Interviewer: The target is the tRNA-binding domain of the phenylalanine--tRNA ligase beta subunit from Oceanobacillus iheyensis: AEKNENIVVGYVETCEKHPDADKLNVTQVSVGEETLQIVCGAPNIAKGQKVAVAKPGAVLPGNMKIKKVKLRGVESNGMICSLQELGLEEKYIPTDIAEGIFVFPEDEDIEVGSKVD

The starting nanobody, numbered sequentially along its chain, is: AVQLQASGGGFVQPGGSLRLSCAASGFRFSLATMGWFRQAPGKEREFVSAINRSGSSTYYADSVKGRFTISRDNSKNTVYLQMNSLRAEDTATYYCAAGFHSYNPDDDSEGYNYWGQGTQVTVSS

A model of the two together, with the target as the first chain:
């Protein structure tokens, strides 16, 4: 079984509205030596966040295999993950952070590109 | 292994009804947007309906609005398509699909990651 080796800390360098979809944003996310374009529909996505990024090829808990896709004509090279997608059960997630992507606390010294456990 | 097992198709007269089911396994169903697509012989696959993770938002192709209803039961890992007032032009293989890359995918087949084998619906007198 595959692991979460392709899930890394990313930094959202830009976040712009998708040209053809009201609820999508096109992001450029640094994962260290490369930057990935990722289309994200989460309500809380914003520039400047440190996030959990599943690169193409990642297998998330529940056998969710991530691949490159196009969303309304714009290529997405990975996924920015919620806590649920990282494997945390909904009953253990406070309701005020249960919606949307997981954002690492700003005061954490977390290295962009490091693996997410 | 991921499976999307569609069922409930069959032969029905015009004006009739069918209920399609798509049972999912091998992935986290509650985190997926689900869609139905169809393909008639010699035609391109076309969008029918989609439903978001919670079931709070639904989308329909214009050709089926008012006649088809999509729903889901996350406790049973199943998405449904209730098809009423069926017409000959609804004859097609109906496919269910699951997507993980957007909270609100709609008619864009490229946003769906997994696809079922389909179930045949034939509407004829």
């Amino acid at each position: 079984a595959e692991k979460n080796e392709n899930i890394v800390v990313g930094y959202v360098e830009t976040c712009e509205k998708h040209p053809d979809a009201d609820k999508l944003n096109v992001t450029q996310v640094s994962v260290g030596e490369e930057t990935l374009q990722i289309v994200c529909g989460a309500p809380n996505i914003a520039k400047g966040q440190k996030v959990a990024v599943a690169k193409p090829g990642a297998v998330l808990p529940g056998n969710m295999k991530i691949k490159k896709v196009k969303l309304r004509g714009v290529e997405s090279n990975g996924m920015i993950c919620s806590l649920q997608e990282l494997g945390l059960e909904e009953k253990y997630i406070p309701t005020d952070i249960a919606e949307g992507i997981f954002v690492f606390p700003e005061d954490e010294d977390i290295e962009v590109g490091s693996k997410v456990d | 292994a991921v499976q999307l097992q569609a069922s409930g198709g069959g032969f029905v007269q015009p004006g009739g009804s069918l209920r399609l089911s798509c049972a999912a396994s091998g992935f986290r169903f509650s985190l997926a947007t689900m869609g139905w697509f169809r393909q008639a012989p010699g035609k391109e696959r076309e969008f029918v309906s989609a439903i978001n993770r919670s079931g709070s938002s639904t989308y329909y192709a214009d050709s089926v609005k008012g006649r088809f209803t999509i729903s889901r039961d996350n406790s049973k890992n199943t998405v449904y398509l209730q098809m009423n007032s069926l017409r000959a032009e609804d004859t097609a293989t109906y496919y269910c699909a699951a997507g993980f890359h957007s909270y609100n995918p709609d008619d864009d087949s490229e946003g769906y990651n997994y696809w079922g084998q389909g179930t045949q619906v034939t509407v004829s007198s």

Designer: Every structure and every change in binding discussed here is a computed prediction, and none is measured.

Interviewer: The first trial is Y114W, in the binder's CDR3. Is predicted binding to the target diminished?

Designer: Yes, diminished. Tryptophan keeps the position aromatic but is bulkier and lacks tyrosine's hydroxyl. Neither version can be placed reliably on the target, so contacts cannot explain the decline. The starting design remains the template, meaning the best design so far, on which each substitution is made.

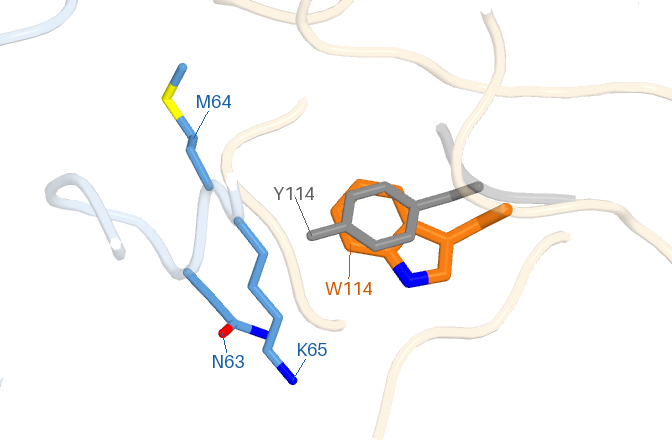
Binder substitution Y114W, with the old side chain in gray, the new one in orange, and target residues N63, M64 and K65 in blue. Dashes in these pictures mark polar contacts in a single prediction; the text follows the consensus of the predictions, so the two can differ.

Interviewer: Is the E110M variant, also in CDR3, expected to bind more tightly or more loosely than the template?

Designer: Neither; it is expected to bind about as well. A negative charge gives way to a flexible, nonpolar side chain, but the binder's placement stays uncertain. The template keeps E110.

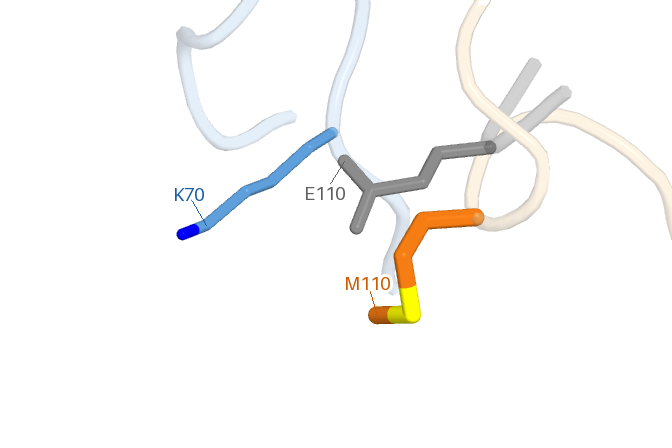
Binder substitution E110M, shown with target residue K70.

Interviewer: Is L31F, in CDR1, predicted to be worse at binding than the template?

Designer: No, it is about equivalent. This variant does settle into a credible pose, with F31 against target M64, Q84 and E85. The larger ring finds a surface to rest on, but that brings no clear advantage, so L31 stays.

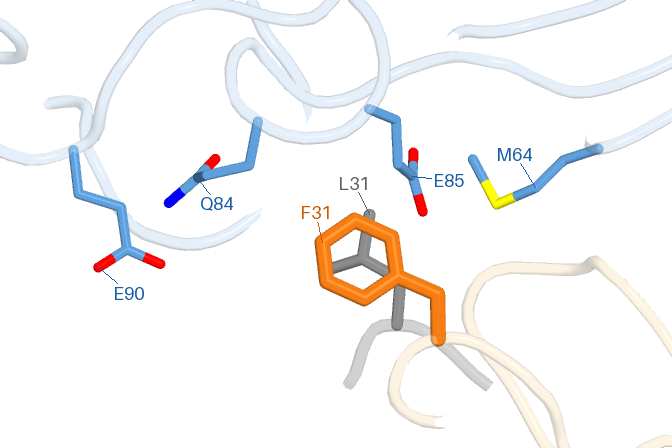
Binder substitution L31F, with target residues M64, Q84, E85 and E90.

Interviewer: Is modelled binding diminished in the E110D variant?

Designer: No, it is essentially undiminished. Aspartate keeps the charge on a shorter side chain and only grazes target K67 and V69. Since methionine is also neutral in effect, this side chain probably contributes little in the starting design. The template is unchanged.

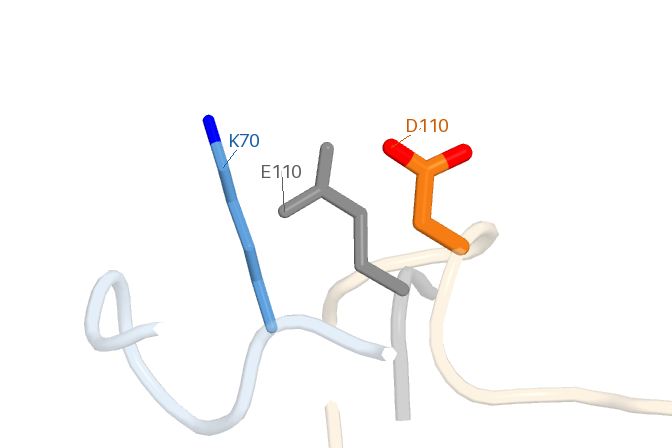
Binder substitution E110D, shown with target residue K70.

Interviewer: Does N104I, in CDR3, make predicted binding tighter or looser?

Designer: Tighter than the template's. Where the template has no dependable placement, this variant has one, with I104 resting against target L24. Replacing a polar amide with a branched hydrocarbon plausibly lets the loop shield that leucine from water and anchor there. N104I is carried forward into the new template.

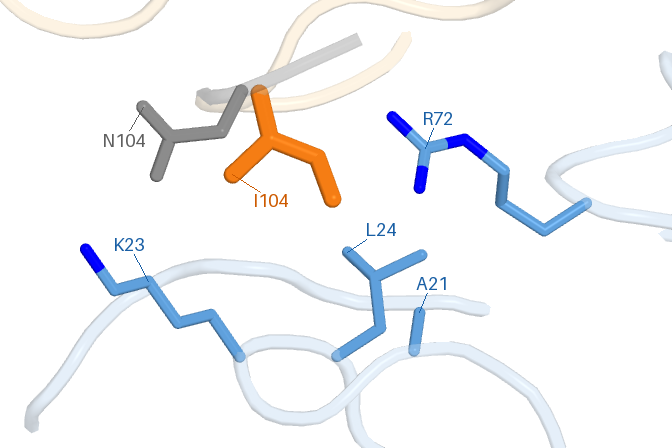
Binder substitution N104I, with target residues A21, K23, L24 and R72.

Interviewer: Is R28Y, in CDR1, computed to be worse at binding than this template?

Designer: Yes, it is worse. R28 makes a backbone-to-backbone hydrogen bond with target G62, lies against M64 and hydrogen bonds to the backbone of Q84. With tyrosine, the binder's position becomes uncertain. A broad, rigid ring may fit poorly where flexible arginine can adapt. The template keeps R28.

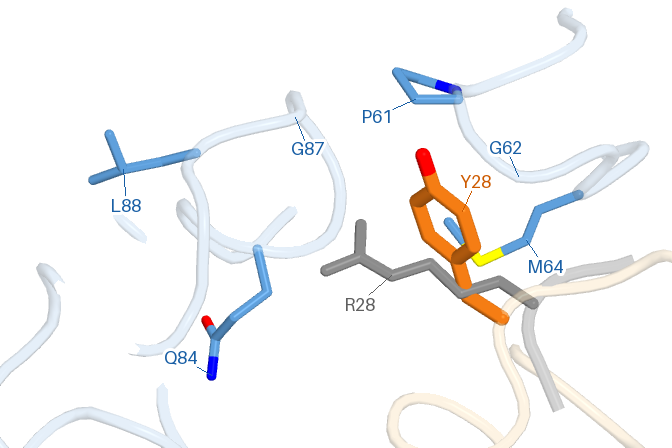
Binder substitution R28Y, with target residues including G62, M64 and Q84.

Interviewer: Is predicted binding diminished by N113D, in CDR3?

Designer: Yes, diminished. N113 hydrogen bonds to the backbone of target K65 and touches K67, whereas the variant has no reliable pose. An acid might look attractive beside lysines, but aspartate lacks asparagine's hydrogen bond donor. If the partner is the backbone carbonyl, that could explain the loss. The substitution is dropped.

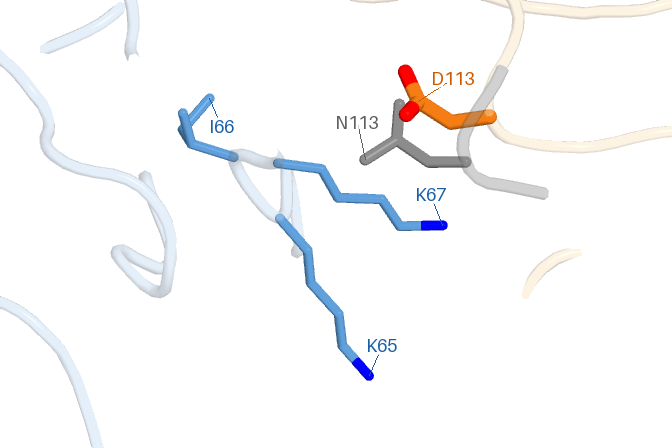
Binder substitution N113D, with target residues K65, I66 and K67.

Interviewer: Is the S102V variant, again in CDR3, expected to bind more tightly or more loosely?

Designer: More loosely, in the prediction. S102 sits against target L71, while V102 meets M79 instead. Both partners are hydrophobic, so the contacts alone don't explain the result. Valine's branching or its lack of a hydroxyl may be responsible. S102 stays.

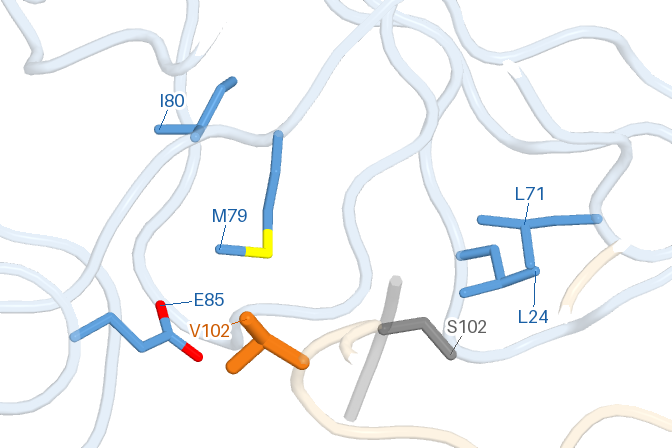
Binder substitution S102V, with target residues including L71, M79 and E85.

Interviewer: Is G26Y, in CDR1, predicted to bind worse than the template?

Designer: Yes, worse. The backbone at position 26 hydrogen bonds to target N63 with either residue. Elsewhere, binder D107 gains a salt bridge with target R72, binder D108 a hydrogen bond to the backbone of target G73, and binder E110 a contact with target K70. These gains leave the decline unexplained, and show that added contacts need not mean a better design. G26 is retained.

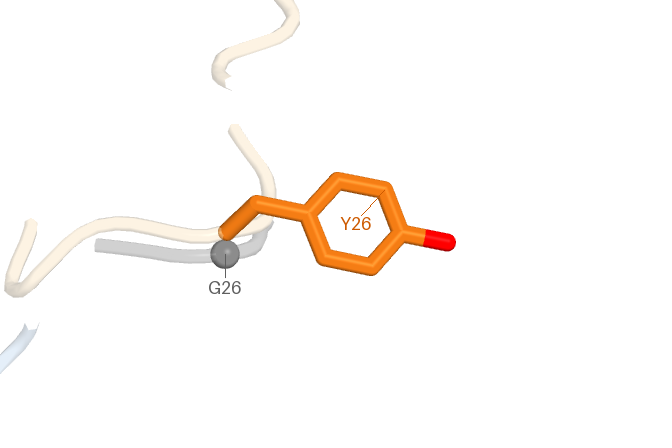
Binder substitution G26Y, with no target residue close enough to be drawn.

Interviewer: Is computed binding diminished in the R28S variant?

Designer: No, it holds about level. Serine preserves the backbone hydrogen bond with target G62 and the contact with M64, but loses the bond to the backbone of Q84. That bond and arginine's positive charge therefore seem dispensable. With no gain, the template stays as it is.

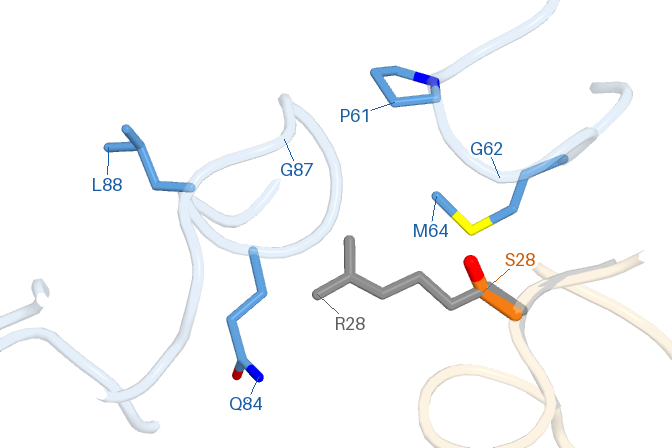
Binder substitution R28S, with target residues including G62, M64 and Q84.

Interviewer: And is R28T predicted to bind more tightly or more loosely than the template?

Designer: Neither; the prediction is about the same. Threonine gives up the contacts with both target M64 and Q84, leaving the backbone bond with G62. This suggests that the main chain matters most here, and that small polar residues preserve its placement while tyrosine disturbs it. R28 remains.

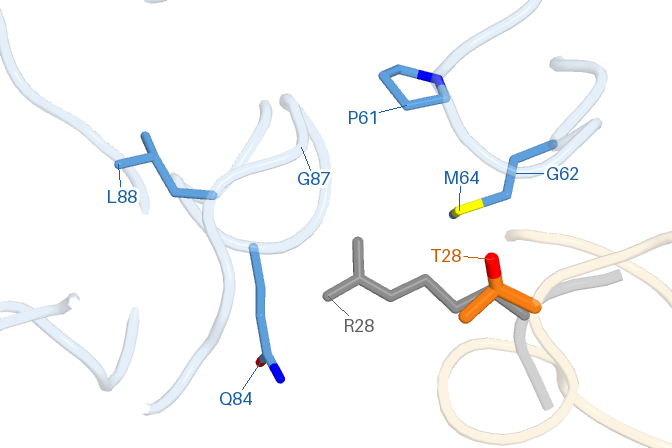
Binder substitution R28T, with target residues including G62, M64 and Q84.

Interviewer: Is F100R, in CDR3, worse at binding in the predictions?

Designer: Yes, far worse. F100 lies against target M64, a favorable pairing of an aromatic ring with methionine's nonpolar, sulfur-containing side chain. With arginine, the binder can no longer be placed with confidence. The likely cost is losing that packing while putting a charge into a hydrophobic spot. The template keeps F100.

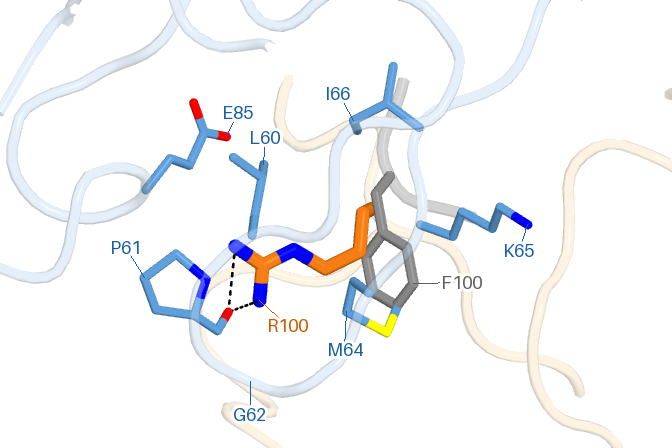
Binder substitution F100R, with target residues including L60, M64, K65 and I66.

Interviewer: Is predicted binding diminished in the N113S variant?

Designer: No; it is greatly enhanced. Serine keeps the hydrogen bond to the backbone of target K65 and the contact with K67, and now also nestles against K65. Elsewhere, binder F27 gains contact with target N63, while binder Y112 loses its backbone hydrogen bond to target K67.

Unlike aspartate, serine can still donate a hydrogen bond, and being shorter than asparagine, it may let the loop sit closer to this target strand. N113S joins N104I in the template.

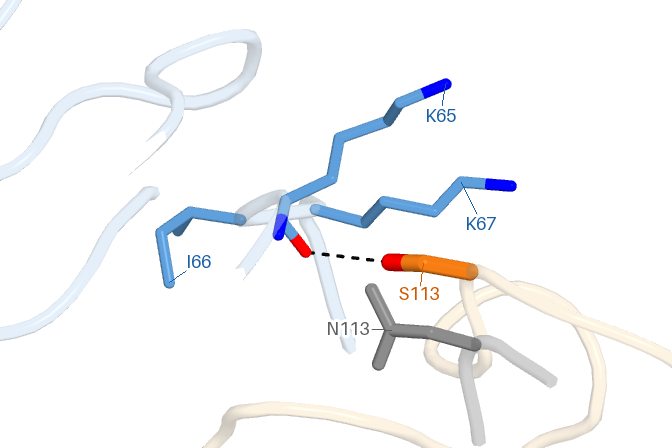
Binder substitution N113S, with target residues K65, I66 and K67.

Interviewer: Is D106S, in CDR3, expected to bind more tightly or more loosely than that template?

Designer: More tightly, as modelled. D106 touches target K70 and L71 and forms a salt bridge with R72. Serine trades these for a hydrogen bond to the backbone of K70, and binder S113 loses its contact with target K67. A surface salt bridge can be worth little because both charges are already well solvated, so a compact backbone bond may suit this spot better. D106S is carried forward.

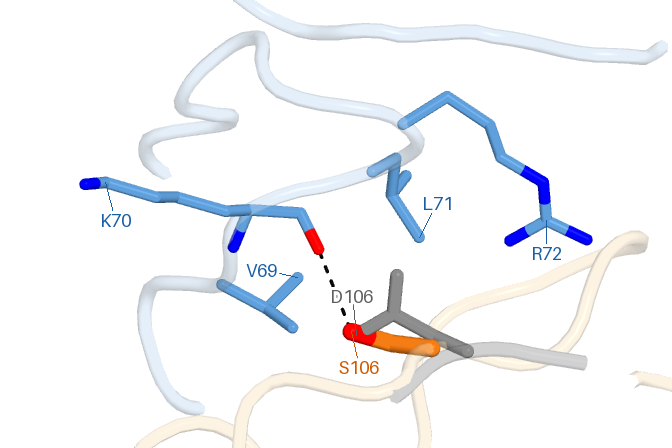
Binder substitution D106S, with target residues V69, K70, L71 and R72.

Interviewer: On this updated template, is R28T predicted to be worse at binding?

Designer: No, it is again about equivalent. Threonine retains the backbone bond with target G62, while losing arginine's packing against G62 and M64 and its bond to the backbone of Q84. The tolerance thus persists after the CDR3 changes. The substitution is not adopted.

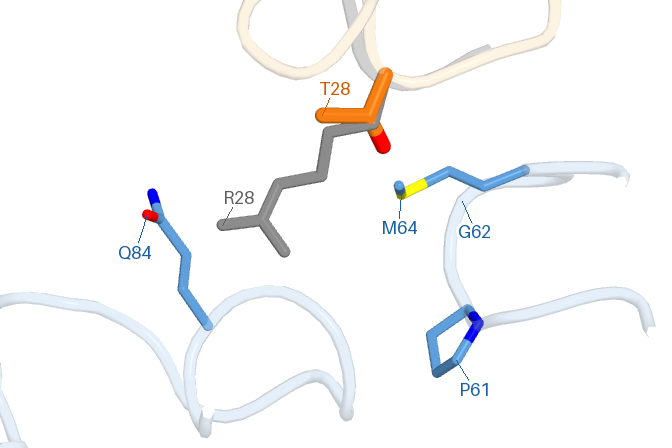
Binder substitution R28T, with target residues P61, G62, M64 and Q84.

Interviewer: Which design is best overall?

Designer: The one carrying N104I, D106S and N113S, which has a confidently modelled interface and is predicted to bind far better than the start: AVQLQASGGGFVQPGGSLRLSCAASGFRFSLATMGWFRQAPGKEREFVSAINRSGSSTYYADSVKGRFTISRDNSKNTVYLQMNSLRAEDTATYYCAAGFHSYIPSDDSEGYSYWGQGTQVTVSS

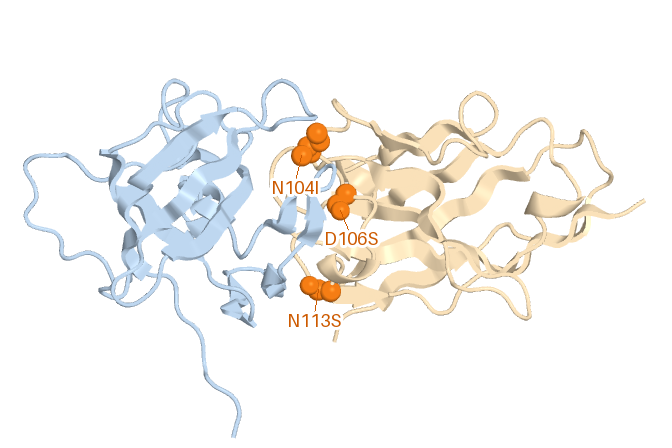
The whole final complex, with the target in pale blue, the binder in pale orange, and binder side chains I104, S106 and S113 as orange spheres.

Interviewer: What does this target want from a binder?

Designer: The predictions favor hydrophobic anchors in CDR3, combined with hydrogen bonds to the target's backbone between G62 and R72. The apparent anchors are aromatic F100, against target M64 and K65, and aliphatic I104, against target L24, L71 and R72. Small hydroxyl side chains are favored at binder positions 106 and 113, which bond to the backbones of target K70 and K65 respectively. Serine is also preferred to valine at 102, where in the final design it touches target M79 and hydrogen bonds to E85.

In CDR1, binder G26 and R28 use their backbones to bond with target N63 and G62 respectively, and position 28 also accepts serine or threonine. Binder Y114 hydrogen bonds to target N63 too. Binder R53 forms a salt bridge with target E85, though no trial tests its importance.

The predictions argue against arginine at binder position 100, aspartate at 106 or 113, tyrosine at 26 or 28, and tryptophan at 114. Although this stretch of the target is rich in positive charge, they favor small, neutral partners for its backbone over acids placed beside its lysines and arginine.